User: The target is a HEPN domain-containing protein from Bacteroidota: MKTETEIINLSDAKLRVAEFLLQNNFFDDAYYLGGYSFELCLKAKICKTLDIADFFDFDNTKNRRLPASRNKSKDNLYKSFKVHDYEQLLILSGLYTVFSEKISTDLEFEADWSVVSKWDESLRYSKGVNEMDVKSFMQSIKNIITWLKQYL

The starting binder is a nanobody, numbered sequentially along its chain: QVQLQESGGGLVQAGGSLRLSCAVSGSIFRRAILDWYRQAPGKQRELVASLIIARRTLYADSVKGRFTITRDNAKNTVYLQMNSLKPEDTAVYYCHAYDYRPFSPRDSYDYWGQGTQVTVSS

This is the structural model for those sequences.
Amino acid sequence: MKTETEIINLSDAKLRVAEFLLQNNFFDDAYYLGGYSFELCLKAKICKTLDIADFFDFDNTKNRRLPASRNKSKDNLYKSFKVHDYEQLLILSGLYTVFSEKISTDLEFEADWSVVSKWDESLRYSKGVNEMDVKSFMQSIKNIITWLKQYL
Amino acid sequence: QVQLQESGGGLVQAGGSLRLSCAVSGSIFRRAILDWYRQAPGKQRELVASLIIARRTLYADSVKGRFTITRDNAKNTVYLQMNSLKPEDTAVYYCHAYDYRPFSPRDSYDYWGQGTQVTVSS
């Protein structure tokens, strides 16, 4: 996954898979992939904001002969961004102010964010998520991604 | 310190009604997502009803049309009105609040009440 466009396509694919998993009662997996699809949208925007199309190219299997220092620099930077935190991703993407304004002026968007913002990649691994929560989350994540796409 | 205090549980005959109340500390009441969970013996705790910030409500399929979640902002109280009760509704009912912080998820916290028993007899 190399470019902003490729990351957006992956986000769309993950969201479709998440919806399929939800329809088939795989609630934990649907929840995880839904949250990941929004994370990918933010990472695509980060690539655009930084003007570094391959900023998140951490899976470069085509060229194992790349210099170790280049791979290490990219891997170190990727590790700094792997801690899931939507607020940090929003700041790095340059969308934080417009996102905050949208929350403050649109009650339905704020309700969607209140459902989505508690997503954590680490998850409470000792307990599963509710079907009701995942259905609400999936609708809210789709609403937010639809809005976000106007900035991609 | 945030406290959640449930009341209104008890014994009721099938087909009857019961209203659960949960008093929530005023400091978080208006910004929290407020839920009711239940746990029957030998079963996992399950979400029954949720009241999200913009008055958006969610209900488990098993209780839709019978249960209603509402809030009273003057009393900092959330209610669960339970109508047409069935023996299958027998459980400990828990009030739950998620102190929502839009950009500070690490400052967000889950709070649980002690639970109130609801028993529906045949």

Where do they meet?

Advisor: On a mostly helical face of the target. The binder's CDR2 lies over target Leu107 to Val115, while CDR3 reaches Trp113, Lys118 and a hydrophobic patch around Tyr96. All structures and effects here are computed rather than measured, by comparing predicted interfaces. Each round is judged against the incumbent, the best design so far.

User: What does aspartate 110 to histidine do in CDR3?

Advisor: Predicted binding is improved, making this the incumbent. The aspartate has no steady contact. Histidine packs against target Lys118, Asp120 and Leu123, hydrogen bonding to Asp120 and the Lys118 backbone. Removing an acid near Asp120 probably helps too. Binder Asp35 also gains a salt bridge to Lys118.

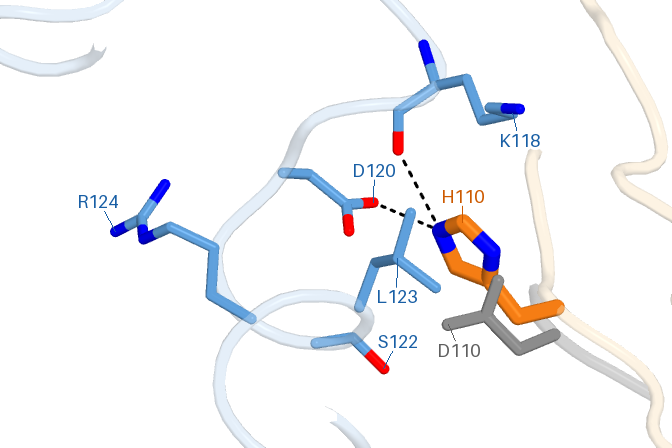
Binder aspartate 110 (gray, old) to histidine (orange, new), with target residues in blue, including Lys118, Asp120 and Leu123. In every panel, a dashed line is a polar contact in that particular model; the text goes by what most predictions agree on, which may be fewer bonds.

User: And tyrosine 98 to phenylalanine, also in CDR3?

Advisor: Predicted binding is unchanged, so the incumbent stays. Both rings rest on target Ser117 and Lys118. The tyrosine's hydrogen bond to the Ser117 backbone disappears, and seems dispensable.

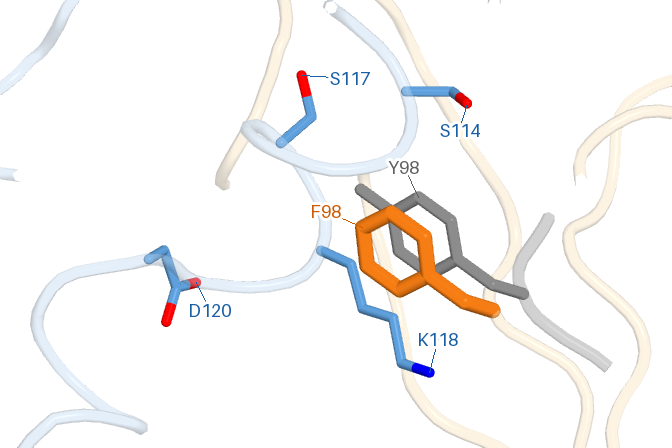
Tyrosine 98 to phenylalanine, with target Ser117 and Lys118.

User: Proline 102 to tyrosine, further along that loop?

Advisor: Computed binding goes down. The proline's backbone hydrogen bonds to target Trp113, which tyrosine only grazes. Proline's rigidity may help shape the loop.

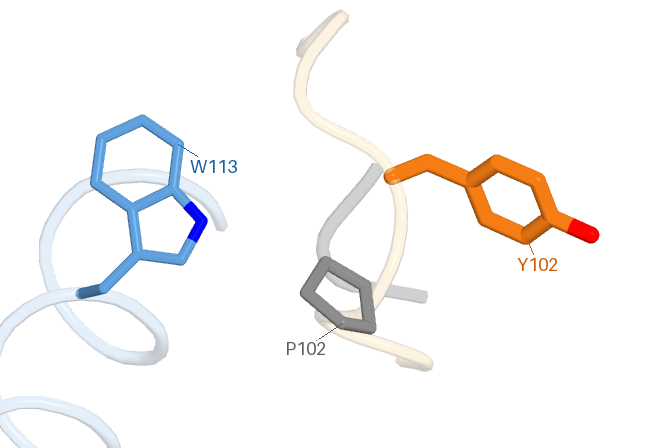
Proline 102 to tyrosine, with target Trp113.

User: What about tyrosine 98 to phenylalanine, phenylalanine 103 to leucine and tyrosine 109 to glutamine together?

Advisor: Computed binding holds level, and none is kept. Binder Phe103 covers target Tyr96, Phe99, Ser100 and Ile103, whereas leucine reaches only Tyr96 and Ser100. Position 98 keeps its packing, and 109 has no lasting contact either way.

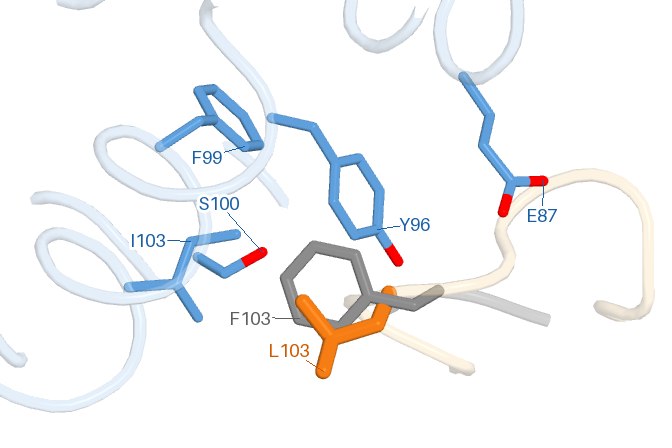
Phenylalanine 103 to leucine, with target Tyr96, Phe99, Ser100 and Ile103.

User: Isoleucine 53 to valine, in CDR2?

Advisor: This is predicted to destabilize the complex greatly. Isoleucine lies against target Ala111 and Ser114, while valine meets Glu110 instead. That small shift does not readily explain so large a loss.

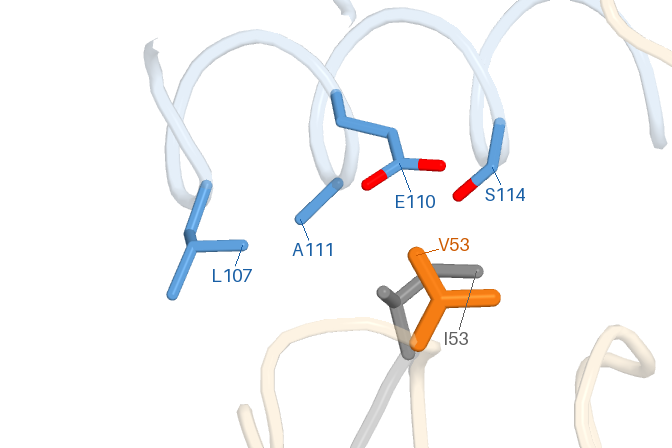
Isoleucine 53 to valine, with target Glu110, Ala111 and Ser114.

User: Leucine 58 to lysine, phenylalanine 103 to tryptophan and proline 105 to leucine?

Advisor: Predicted binding is sharply reduced. In the incumbent, these positions touch target Met132, the Tyr96 patch and, lightly, Glu87. The variant has no reliable placement, so its contacts cannot single out a cause.

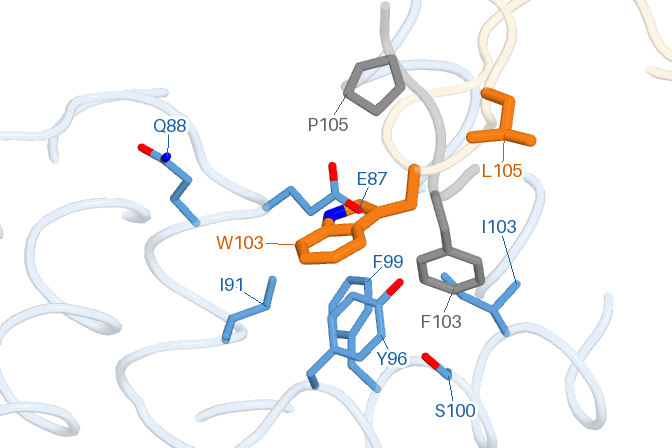
Phenylalanine 103 to tryptophan and proline 105 to leucine, laid onto the earlier pose, with target Glu87, Tyr96 and Phe99.

User: And leucine 58 to lysine alone?

Advisor: Computed binding again falls steeply, with no trustworthy pose. A positive charge may be poorly tolerated where this CDR2 leucine meets target Met132. That could account for the previous round, leaving its other substitutions unjudged.

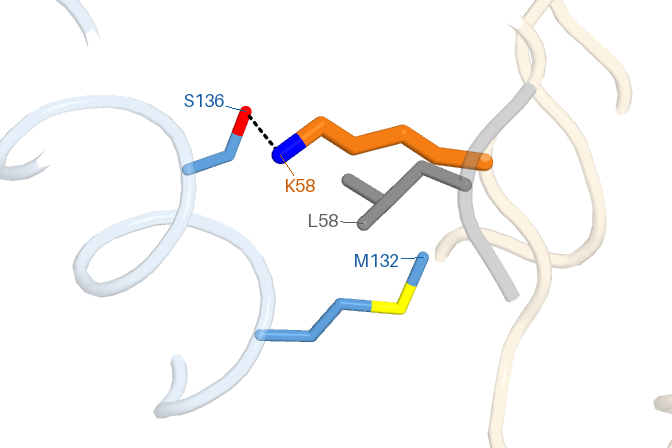
Leucine 58 to lysine, with target Met132 and Ser136.

User: Histidine 110 to tyrosine?

Advisor: It is predicted to destabilize the complex. Tyrosine merely brushes target Lys118, losing both of histidine's hydrogen bonds, and binder Asp35 loses its salt bridge. The larger ring apparently cannot reproduce histidine's polar fit.

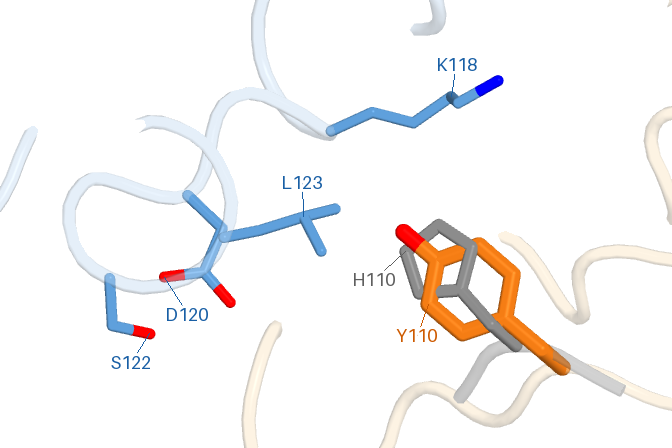
Histidine 110 to tyrosine, with target Lys118, Asp120 and Leu123.

User: Arginine 56 to histidine, tyrosine 59 to aspartate and tyrosine 98 to phenylalanine?

Advisor: Predicted binding is greatly reduced, and the binder's position becomes uncertain. Its CDR2 Arg56 normally forms salt bridges with target Glu108 and Asp112, which a shorter, mostly neutral histidine is unlikely to replace. Binder Tyr59 only skims target Met132, but its substitution could also contribute.

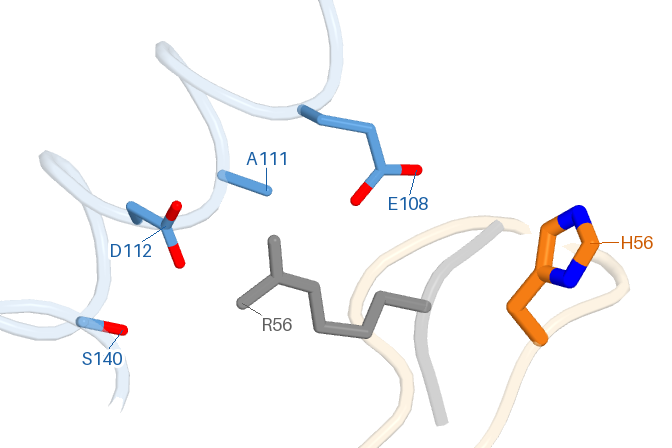
Arginine 56 to histidine, laid onto the earlier pose, with target Glu108 and Asp112.

User: Phenylalanine 103 to valine?

Advisor: Computed binding goes down. Valine keeps target Tyr96 but loses Phe99, Ser100 and Ile103. It is probably too short to span the patch.

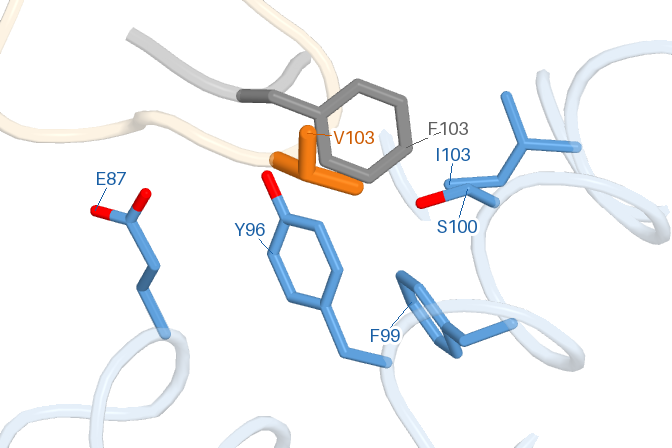
Phenylalanine 103 to valine, with target Tyr96, Phe99, Ser100 and Ile103.

User: Phenylalanine 29 to serine in CDR1, with tyrosine 98 to phenylalanine and phenylalanine 103 to leucine?

Advisor: The set is predicted to stabilize the complex, and all three enter the incumbent. Leucine now covers target Tyr96, Phe99, Ser100 and Ile103 and adds Trp113. Binder Phe98 retains its packing, and Arg31 gains a salt bridge to target Glu110. Neither residue at 29 makes steady contact. The other two substitutions appeared in an earlier neutral set, so serine may act indirectly, but it is never tested alone.

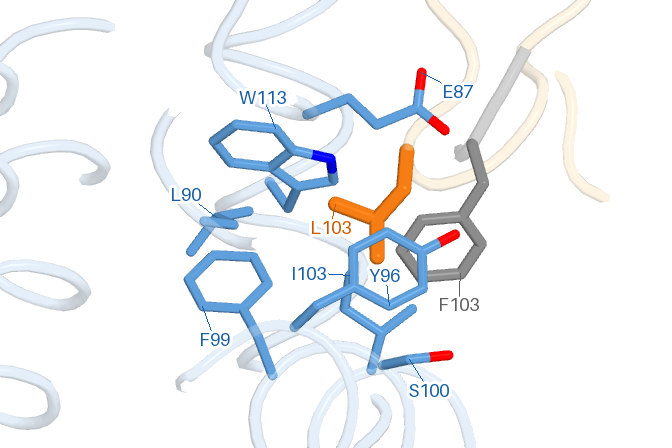
Phenylalanine 103 to leucine, with target Tyr96, Phe99, Ile103 and Trp113.

User: Isoleucine 52 to valine, tyrosine 59 to glutamine and tyrosine 100 to leucine?

Advisor: Computed binding drops heavily, and no dependable pose emerges. In the incumbent, Ile52 sits on target Ala111 and Val115, and Tyr100 spans target Glu110, Trp113, Ser114 and Ser117. Shrinking both plausibly weakens central packing, though the three effects cannot be separated.

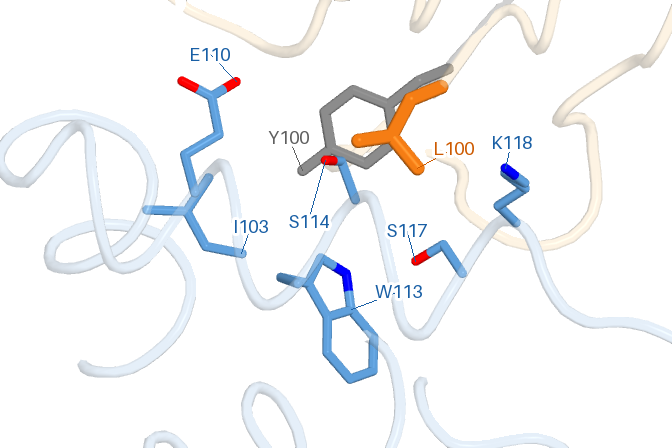
Tyrosine 100 to leucine, laid onto the earlier pose, with target Glu110, Trp113, Ser114 and Ser117.

User: Phenylalanine 98 to valine?

Advisor: Predicted binding is much reduced. Valine loses the ring's hold on target Ser117 and Lys118. Since tyrosine and phenylalanine both serve, the ring's reach seems to be what counts.

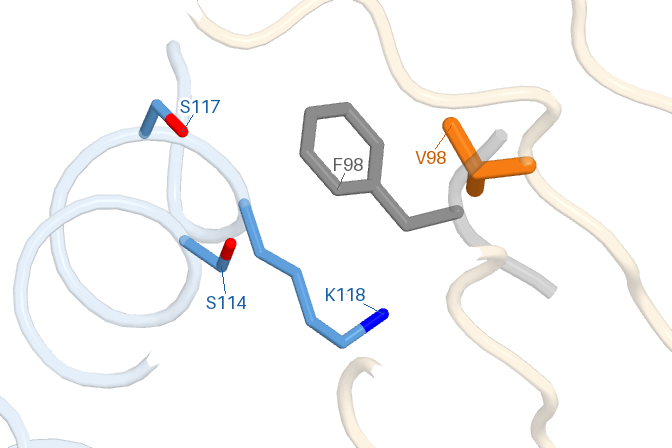
Phenylalanine 98 to valine, with target Ser117 and Lys118.

User: Histidine 110 to valine?

Advisor: Computed binding declines. The hydrogen bonds to target Lys118 and Asp120 vanish, along with packing on Leu123, leaving a faint touch on Glu121. Valine's side chain has no polar group to replace those bonds.

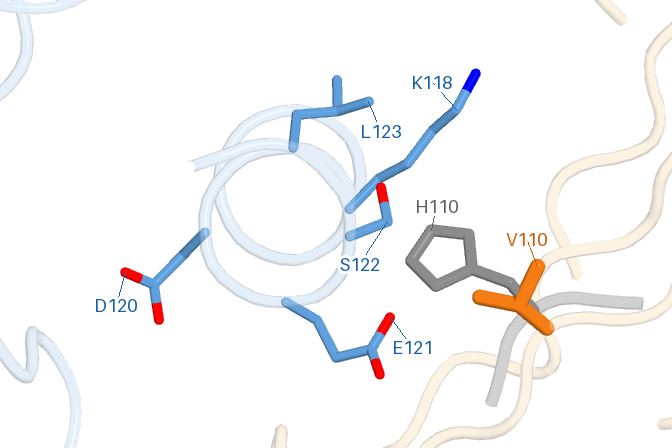
Histidine 110 to valine, with target Lys118, Asp120, Glu121 and Leu123.

User: Isoleucine 53 to glycine, leucine 58 to glutamate and serine 108 to asparagine?

Advisor: Predicted binding is unchanged, and the incumbent stands. Glycine gives up packing on target Glu110 and Ala111, glutamate hydrogen bonds to Ser136, and asparagine grazes Ser117. Given valine's earlier cost at 53, this tolerance is unexplained, although the surrounding sequence now differs.

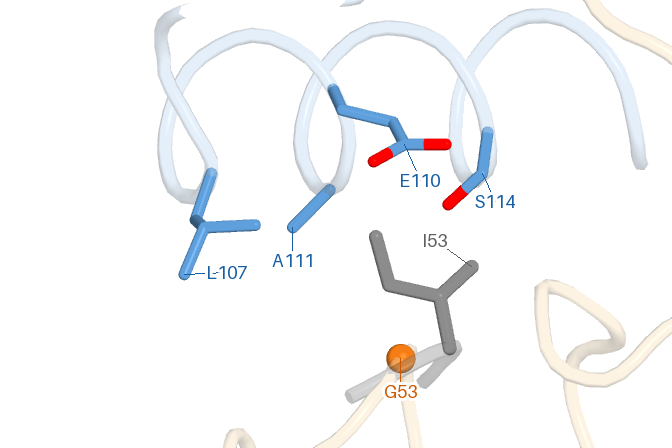
Isoleucine 53 to glycine, with target Glu110 and Ala111.

User: Leucine 58 to glutamate by itself?

Advisor: Computed binding stays about the same, so leucine remains. Light contact with target Met132 and Ser136 gives way to a hydrogen bond with Ser136, while binder Tyr37 loses one to target Lys118. The trouble with lysine here may therefore be its positive charge or shape, rather than lost leucine packing.

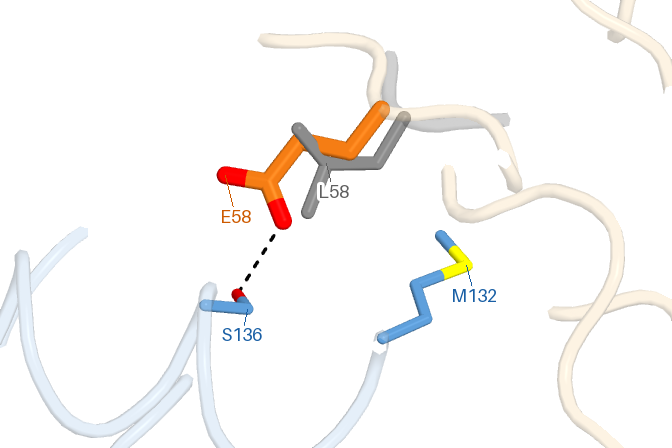
Leucine 58 to glutamate, with target Met132 and Ser136.

User: Serine 108 to asparagine by itself?

Advisor: It is predicted neither to stabilize nor to destabilize the complex, and is not kept. This CDR3 serine has no steady partner, and asparagine's touch on target Ser117 seems too light to matter.

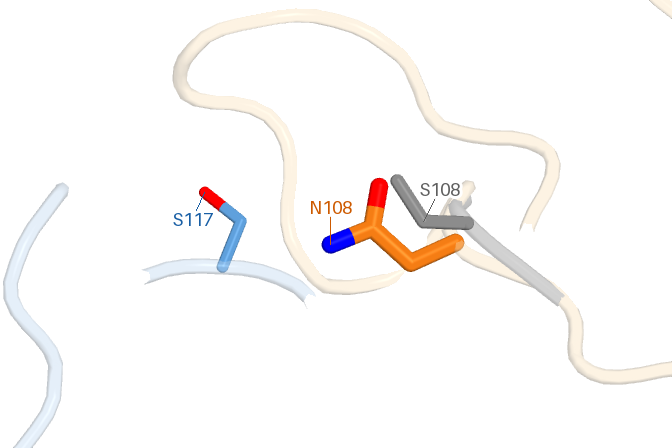
Serine 108 to asparagine, with target Ser117.

User: Aspartate 107 to lysine?

Advisor: Predicted binding is unchanged, leaving the incumbent in place. Neither side chain at this CDR3 position engages the target consistently, which probably explains why reversing the charge matters little.

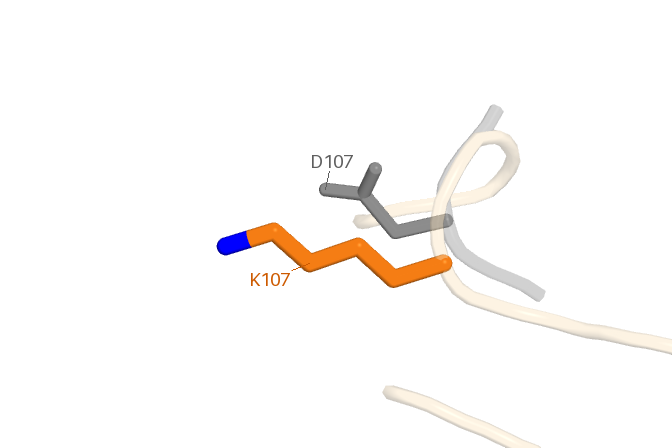
Aspartate 107 to lysine, with no target residue close enough to draw.

User: Which design is best overall?

Advisor: The one carrying phenylalanine 29 to serine, tyrosine 98 to phenylalanine, phenylalanine 103 to leucine and aspartate 110 to histidine: QVQLQESGGGLVQAGGSLRLSCAVSGSISRRAILDWYRQAPGKQRELVASLIIARRTLYADSVKGRFTITRDNAKNTVYLQMNSLKPEDTAVYYCHAFDYRPLSPRDSYHYWGQGTQVTVSS

Its predicted binding is greatly improved over the start, with moderate confidence in the modelled interface.

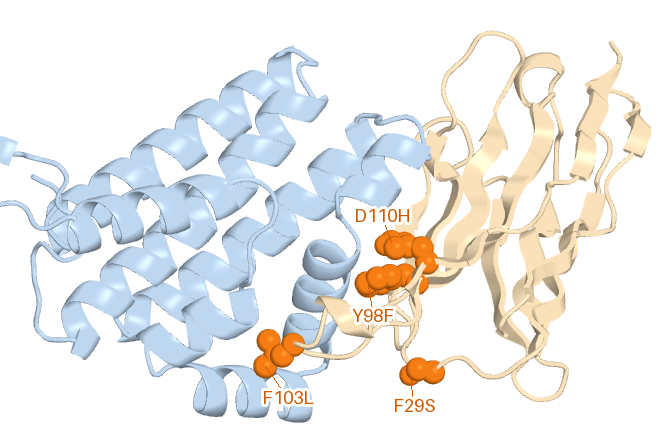
The final complex, target pale blue and binder pale orange, with side chains that differ from the start as orange spheres.

User: So what does this target want from a binder?

Advisor: The predictions favor histidine at binder position 110, hydrogen bonding around target Lys118 and Asp120, and an aromatic ring at 98 against Ser117 and Lys118. They favor leucine or phenylalanine at 103 for the Tyr96 patch, and proline over tyrosine at 102. Binder Arg56, facing the target's acids, and the packing residues Ile52 and Tyr100 look worth keeping, though each is changed only in combination.

They disfavor valine at 53, 98, 103 or 110, tyrosine or aspartate at 110, and lysine at 58, where leucine and glutamate both serve. Binder positions 107 and 108 tolerate the substitutions tried, with no predicted gain.